# Nanobody variants against a Pseudomonas Rap1a domain protein

A loop tryptophan, with acidic and aliphatic residues around it, marks the site addressed here on the Rap1a immunity protein domain-containing protein from Pseudomonas. Every structure and outcome below reflects how a prediction model sees the interface, and none comes from an experiment.

Target sequence: MKPKILLAFVLVACCWGESAMAKGSQLLQQCQETLLIFDGGTSKHPADAARCLGTINGTVDGLDIANSFYSDQVKKDLPPVICWPDEAVTKDQSVRIIVKYLREHPEKLHMGNSLLITLALVSAFPCGKG

Starting nanobody: QVQLVESGGGMVQPGGSLRLSCAASGFSKVHTDASWVRRAPGKGPEWVSYINWDGSKIIYADSVKGRFTISRDNAKNTLYLQMNSLKPEDTALYYCARIYRRLFIHTTYWGQGTQVTVSS

Structure prediction before any mutation:
């Protein structure tokens, strides 16, 4: 019976709870749609399945570009963030790595999706225990 | 756009030495391992040597071990191949390659090559 208070909660929740960045819970849902397709099924949400792959690829491309820009700015080669194995990581493998990480870390699902993708890939493919 | 330019080739007598250089320019420079590959007249490509991005792993083909030394200077974005005790069998067009490891696909960038000729 307090519609103005409910409207204020909705407006505050929209501003505070809805940052400009998509969250790990959305990423998990999207990547589970991708796994349905990879496992030979069909997805009722094919746009979500495409967003999973797009977000993974965009995050990695962004890391590579930022490393290159900063390397040029400071005039030296910087170490890589992720150390890819000799065999290229497939799309199937990448999605399974991300989903596994997200399922194992429900306490992090409120964090940004690009951060979580980075953490998952660094954990799977660390650079150097030299 | 990554560009690789080799230099330092030429003619030398058997037993002589040459130092090849490969200067890299372009956008992304850090995520590459590097190799030297050679192609002798009438033959297919032969891998010569490999060095990873920070120089901590180095590998040579058996035919050049003890005579050739690969190195890199990441501040200058340059790869080197010191070739000592050269033999006529080392006569080839020498290419540098950079292996850019990426998600989903690895990309190899090649230079145009520099000629090494070992003859009396």
């Amino acid at each position: 019976m307090k519609p103005k208070i409910l409207l204020a909660f909705v407006l505050v929740a929209c501003c505070w709870g809805e940052s400009a960045m998509a969250k790990g819970s959305q990423l998990l849902q999207q990547c589970q749609e991708t796994l349905l397709i990879f496992d030979g099924g069909t997805s009722k949400h094919p746009a979500d399945a495409a967003r999973c792959l797009g977000t993974i690829n965009g995050t990695v491309d962004g890391l590579d570009i930022a490393n290159s820009f900063y390397s040029d700015q400071v005039k030296k080669d910087l170490p890589p963030v992720i150390c890819w194995p000799d065999e290229a990581v497939t799309k199937d493998q990448s999605v399974r790595i991300i989903v596994k990480y997200l399922r194992e870390h429900p306490e992090k699902l409120h964090m940004g999706n690009s951060l979580l993708i980075t953490l998952a890939l660094v954990s799977a493919f660390p650079c150097g225990k030299g | 756009q990554v560009q690789l330019v080799e230099s330092g080739g030429g003619m030398v007598q058997p037993g002589g030495s040459l130092r090849l250089s490969c200067a890299a320019s372009g956008f992304s420079k850090v995520h590459t391992d590097a190799s030297w590959v050679r192609r002798a007249p009438g033959k297919g490509p032969e891998w010569v040597s490999y060095i990873n991005w920070d120089g901590s792993k180095i590998i040579y083909a058996d035919s050049v071990k003890g005579r050739f030394t690969i190195s890199r200077d990441n501040a200058k974005n340059t790869l080197y191949l010191q070739m000592n005790s050269l033999k006529p069998e080392d006569t080839a067009l020498y290419y540098c390659a950079r292996i850019y490891r990426r998600l989903f696909i690895h990309t190899t960038y090649w230079g145009q090559g520099t000629q090494v000729t070992v003859s009396s």

Residues are numbered sequentially along each chain, not by an antibody scheme. In the starting design, CDR3 lies against target W84 and its neighbors, while CDR1, CDR2 and framework residue N74 meet target S68 and the loop from D77 to P80. Each mutant is made from the running best and compared with it.

## CDR3 along target residues 84 to 91

F27Y/R101E/F104Y is predicted to destabilize the complex and is set aside. In the starting nanobody, R101 forms a salt bridge with target D86, F104 rests on target T90 and K91, and F27 in CDR1 has no consistent partner. The mutant cannot be placed reliably. Repulsion between the new glutamate and target D86 is a plausible cause, although the substitutions are not tested separately.

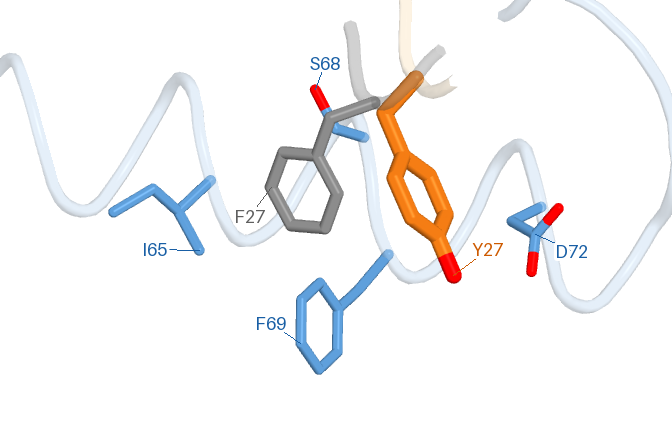
F27Y is overlaid on the earlier pose near target I65, S68, F69 and D72, with the old side chain gray, the new one orange and target residues blue. Dashes in these pictures mark polar contacts in a single prediction; the text follows the consensus of the predictions, so the two can differ.

With F104E, the modelled interface improves, and this mutant becomes the running best. The glutamate keeps the main-chain hydrogen bond to target V89, gives up packing against T90 and adds a hydrogen bond to the K91 backbone. A polar, acidic side chain may suit the surroundings of this lysine better than a phenyl ring does. Elsewhere, target D77 gains a backbone hydrogen bond with binder N74 and a salt bridge with binder R98.

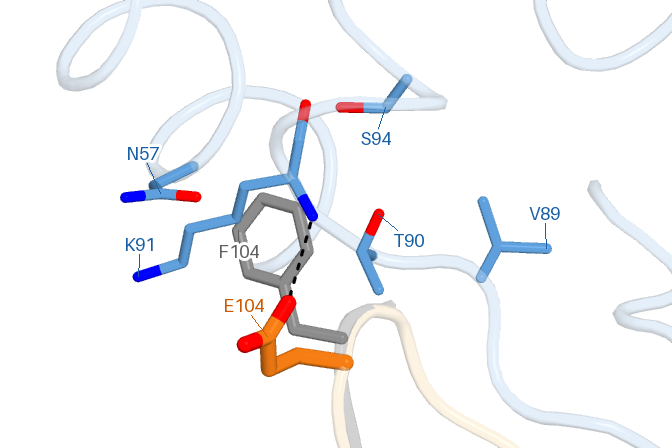
F104E is shown with target N57, V89, T90, K91 and S94.

## CDR1 and CDR3 at the acidic helix and adjoining loop

Computed binding drops sharply with H31E. In the running best, this CDR1 histidine hydrogen-bonds to the backbone of target L78 and lies against P79 and P80. The glutamate version has no dependable binding geometry, perhaps because it brings a negative charge to a proline surface next to target D77.

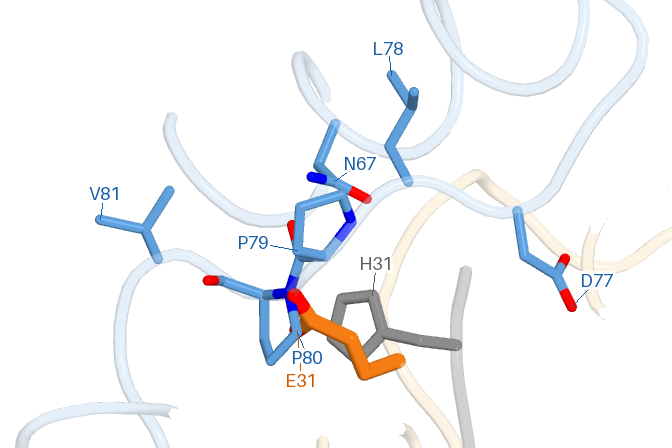
H31E is overlaid on the earlier pose beside target N67 and the loop from D77 to V81.

K29S/R101N/H106V is predicted to be severely damaging. It removes the salt bridges from binder K29 to target D72 and from binder R101 to target D86. It also replaces binder H106, which hydrogen-bonds to the target backbone at P85 and D86 and rests on A88. The mutant's position is uncertain. Losing positive charge against an acidic surface could account for this, but no single substitution can be blamed.

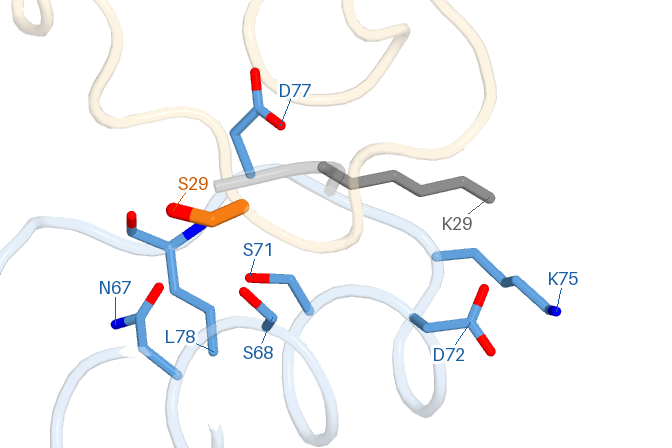
K29S is superimposed on the earlier pose near target S71, D72, K75 and D77.

The modelled interface deteriorates greatly with K29Y/H31V/R102I. Tyrosine cannot reproduce the salt bridge from binder K29 to target D72, and the valine side chain cannot hydrogen-bond to target L78. Binder R102 only grazes target D64 and W84, but isoleucine removes its charge from that acidic neighborhood. No reliable arrangement emerges, leaving the contribution of each change unresolved.

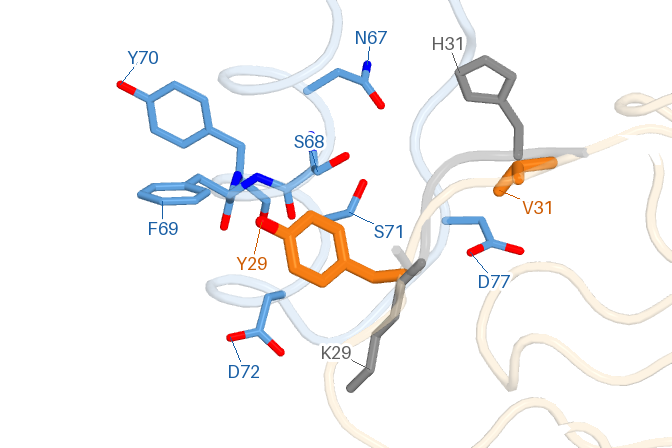
K29Y and H31V are overlaid on the earlier pose with target N67 to D72 and D77.

H31T/Y100R/L103D is predicted to strongly destabilize the complex. Beforehand, binder H31 engages target L78 to P80, binder Y100 skims target D64, and binder L103 sits among target V60, W84 and V89. The mutant has no well-defined placement. Burying an aspartate in that hydrophobic patch would be costly and is a likely contributor, though the accompanying changes may also matter.

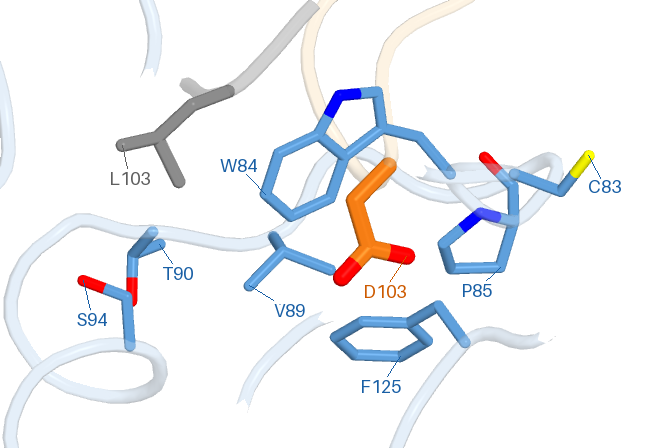
L103D is superimposed on the earlier pose among target residues including W84, V89, S94 and F125.

S28I/V30R/R101K is predicted to be advantageous, and all three substitutions join F104E in the running best. In CDR1, V30 lies against target N67 and S68, whereas R30 reaches S71 and forms a salt bridge with D72. Binder I28 brushes target S68, where serine has no steady partner. In CDR3, K101 preserves the salt bridge to target D86 and shifts its hydrogen bond from the backbone of P85 to that of W84. Added charge complementarity may help, but the gain belongs to the set as a whole.

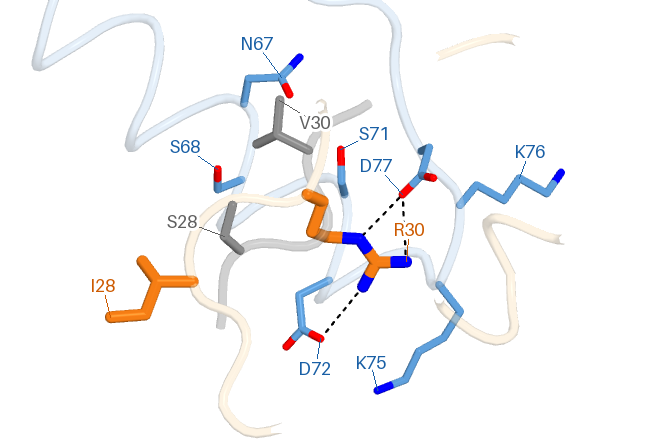
V30R and S28I are shown with target N67, S68, S71, D72 and K75 to D77.

R102L sends computed binding steeply down. This CDR3 arginine makes only marginal contact with target D61 and W84, yet the leucine mutant cannot be positioned with confidence. Direct contacts do not explain so large an effect. Longer-range attraction to target D61 and D64, its salt-bridge partners in the starting design, is a reasonable inference.

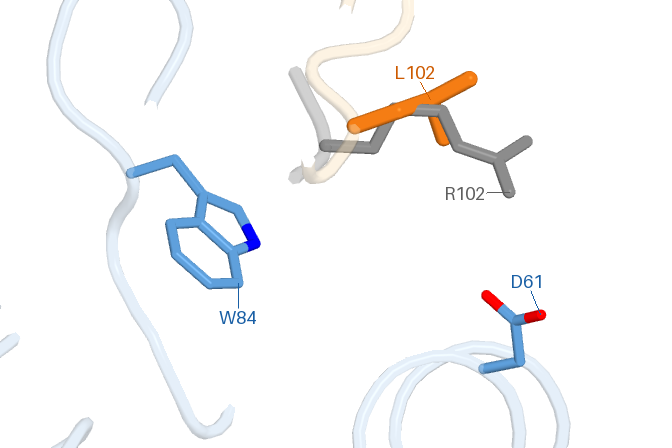
R102L is shown beside target D61 and W84.

For L103Q, the prediction is a strongly destabilized complex. Leucine fits against target V60, W84, V89 and K91, while glutamine retains only W84 from that group and hydrogen-bonds to S94. Binder E104 gains a salt bridge with target K91, but binder H106 loses its packing against target A88. The new polar interactions apparently do not repay the loss of hydrophobic contact.

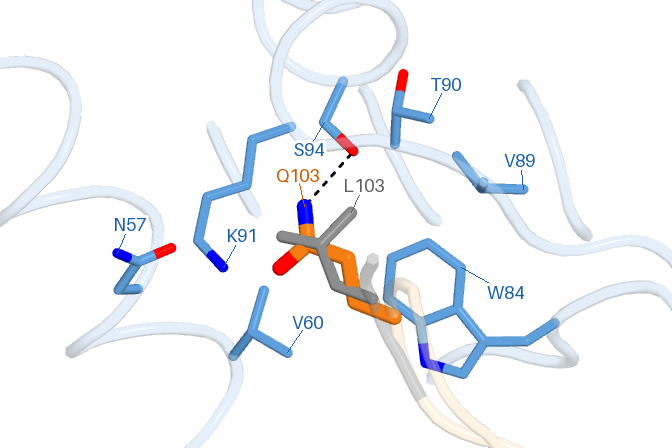
L103Q is shown among target residues including V60, W84, V89, K91 and S94.

With H31A, computed binding rises sharply, and the substitution is carried forward. Histidine hydrogen-bonds to target N67 and spreads across the target loop from D77 to P80. Alanine simply touches D77 and forms a main-chain hydrogen bond with L78. Meanwhile, binder I28 settles against target S71 and hydrogen-bonds to D72 through its backbone. The smaller side chain seems to let CDR1 seat better along both helix and loop, despite touching less of the target itself.

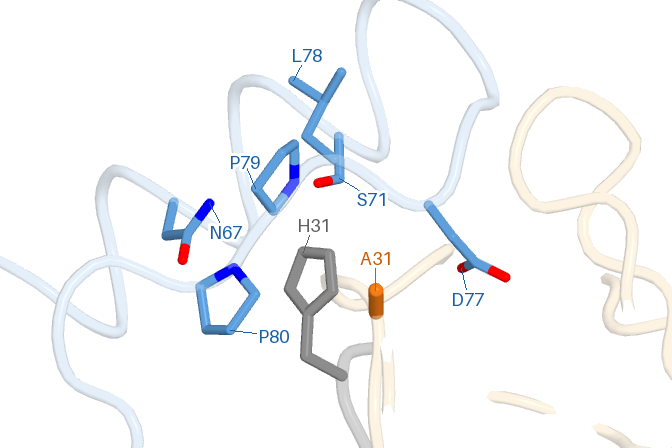
H31A is shown with target N67, S71 and D77 to P80.

## The hydrophobic patch and the proline pair

R30I/Y100V/L103I makes the modelled interface deteriorate markedly. In the running best, R30 now pairs with target D64 and lies against N67 and P80; isoleucine keeps only the N67 contact. Binder V100 loses the tyrosine's glancing contacts, and I103 meets target W84 and K91 but leaves V60 and V89. Binder F27 and I28 also lose interactions with target D72. New links from binder N77 to target D77 and from binder R102 to target D64 do not compensate. Both the lost charge and the altered branching could contribute.

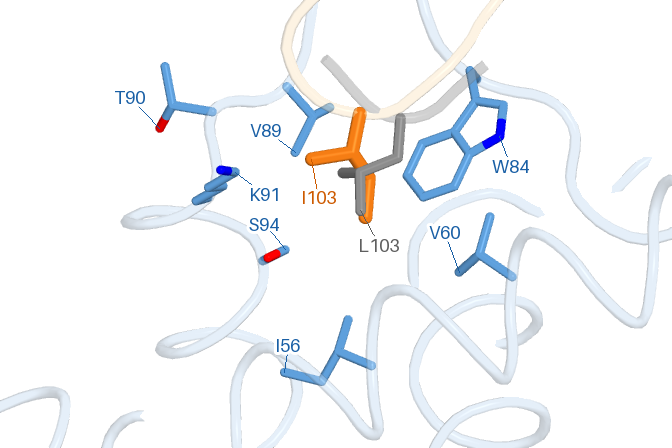
L103I is shown among target residues including I56, V60, W84, V89 and K91.

A31Y is predicted to be highly damaging. Tyrosine keeps the main-chain bond to target L78, adds a hydrogen bond to the D77 backbone and extends the packing to L78 and P79. However, binder I28 loses its packing against target S71 and its hydrogen bonds to D72. Bulk at this position appears to win local contacts at the expense of the neighboring part of CDR1.

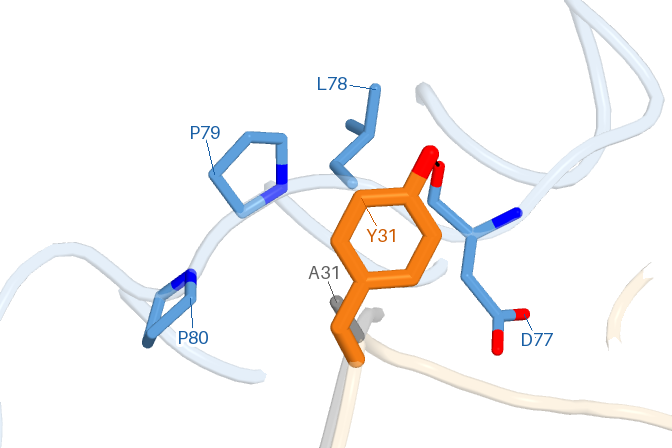
A31Y is shown against target D77, L78, P79 and P80.

Computed binding falls far below the running best with A31N/W53F/E104Q. Asparagine adds contacts with target L78 and P79, while binder I28 loses its main-chain bond to target D72 and its contact with K75. In CDR2, tryptophan spans target P79, P80, C83 and C127, whereas the smaller phenylalanine reaches only P80 and C83. Binder Q104 keeps the glutamate's contacts, and binder R102 and L103 gain contacts with target D61 and K91, respectively. The visible losses thus lie in CDR1 and CDR2, although removal of the charge at binder position 104 may count too.

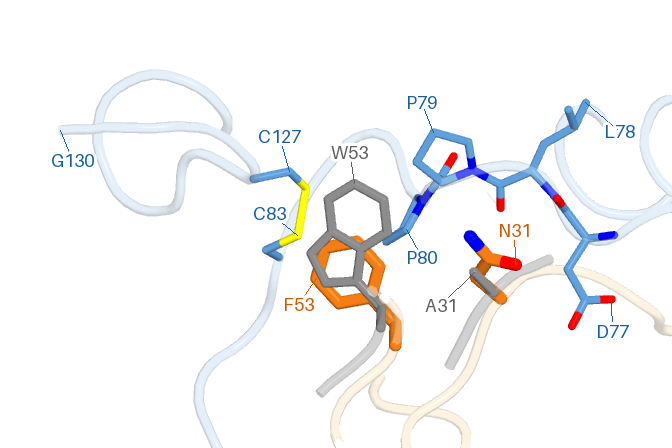
W53F and A31N are shown with target D77 to P80, C83, C127 and G130.

A31R is predicted to destabilize the complex severely. Like tyrosine, arginine hydrogen-bonds to the backbone of target D77 and lies along D77 to P79. Binder I28 again loses its contact with target S71 and its main-chain bond to D72. That chemically different side chains produce such similar losses suggests that size is the problem, even when the charge complements a nearby aspartate.

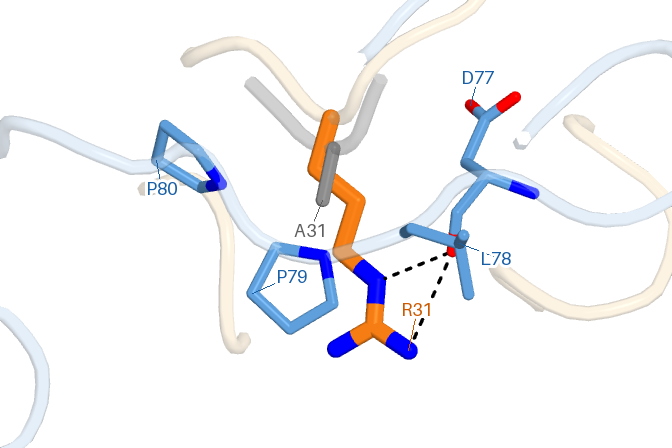
A31R is shown against target D77, L78, P79 and P80.

## The helix face from target V60 to D72

With R30E, computed binding goes down by a wide margin. The substitution reverses the charge of the CDR1 residue that pairs with target D64 and rests on N67 and P80, and the mutant finds no trustworthy placement. Repulsion from the target's aspartates is the simplest interpretation.

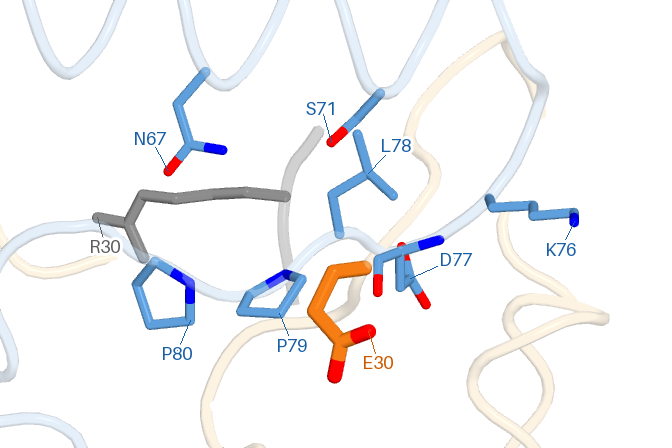
R30E is overlaid on the earlier pose near target N67, S71 and K76 to P80.

R102F causes a large deterioration in the modelled interface. Arginine only skirts target D64 and W84, whereas phenylalanine lies directly against V60, D61 and D64. The added contact sets a nonpolar ring beside carboxylates, probably displacing water without offering a countercharge. Together with R102L, this suggests that charge matters more than packing here.

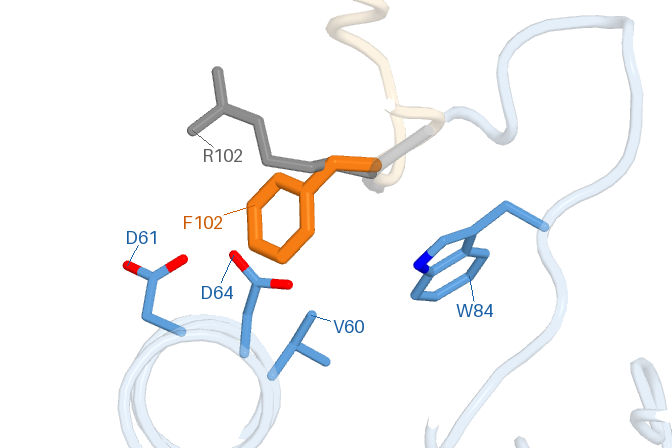
R102F is shown with target V60, D61, D64 and W84.

F27K is predicted to be damaging. Although F27 has no consistent partner in the starting design, in the running best it rests on target S68, F69 and D72. Lysine makes only slight contact with S68, and binder I28 loses its main-chain bond to target D72 and its packing against K75. The ring probably steadies CDR1 on the helix in a way that an extra positive charge cannot.

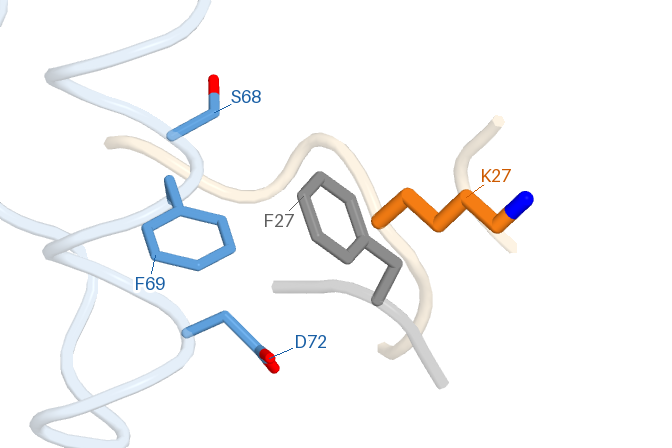
F27K is shown beside target S68, F69 and D72.

## The interface as a whole

The best design of the series carries S28I/V30R/H31A/R101K/F104E. Its interface is modelled with confidence, and its predicted binding is far better than that of the starting nanobody.

Final nanobody: QVQLVESGGGMVQPGGSLRLSCAASGFIKRATDASWVRRAPGKGPEWVSYINWDGSKIIYADSVKGRFTISRDNAKNTLYLQMNSLKPEDTALYYCARIYKRLEIHTTYWGQGTQVTVSS

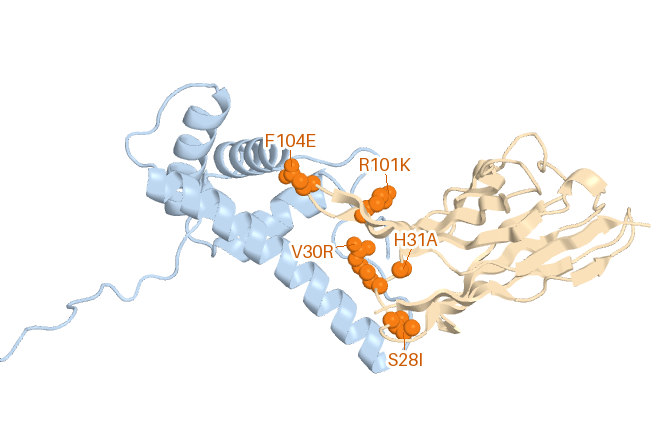
The final complex is shown with the target pale blue, the binder pale orange and the side chains that differ from the start as orange spheres.

In CDR3, the predictions favor leucine at position 103, set against target V60, W84 and V89, with charged residues on either side. These are lysine or arginine at 101 for target D86, arginine at 102 near target D61 and D64, and glutamate in preference to phenylalanine at 104, beside target K91. Binder H106 bonds to the target loop backbone, and W53 in CDR2 covers the target prolines and cysteines, although neither is varied alone.

In CDR1, the predictions favor alanine at 31, which appears to let the binder backbone bond to both target L78 and D72. They also favor an aromatic ring at 27 against the helix and arginine at 30 facing its aspartates. They argue against acidic residues at binder positions 30 and 31, bulk at 31, nonpolar replacements at 102 and polar ones at 103. Added local contacts are not expected to help if they cost a complementary charge or unseat the CDR1 backbone.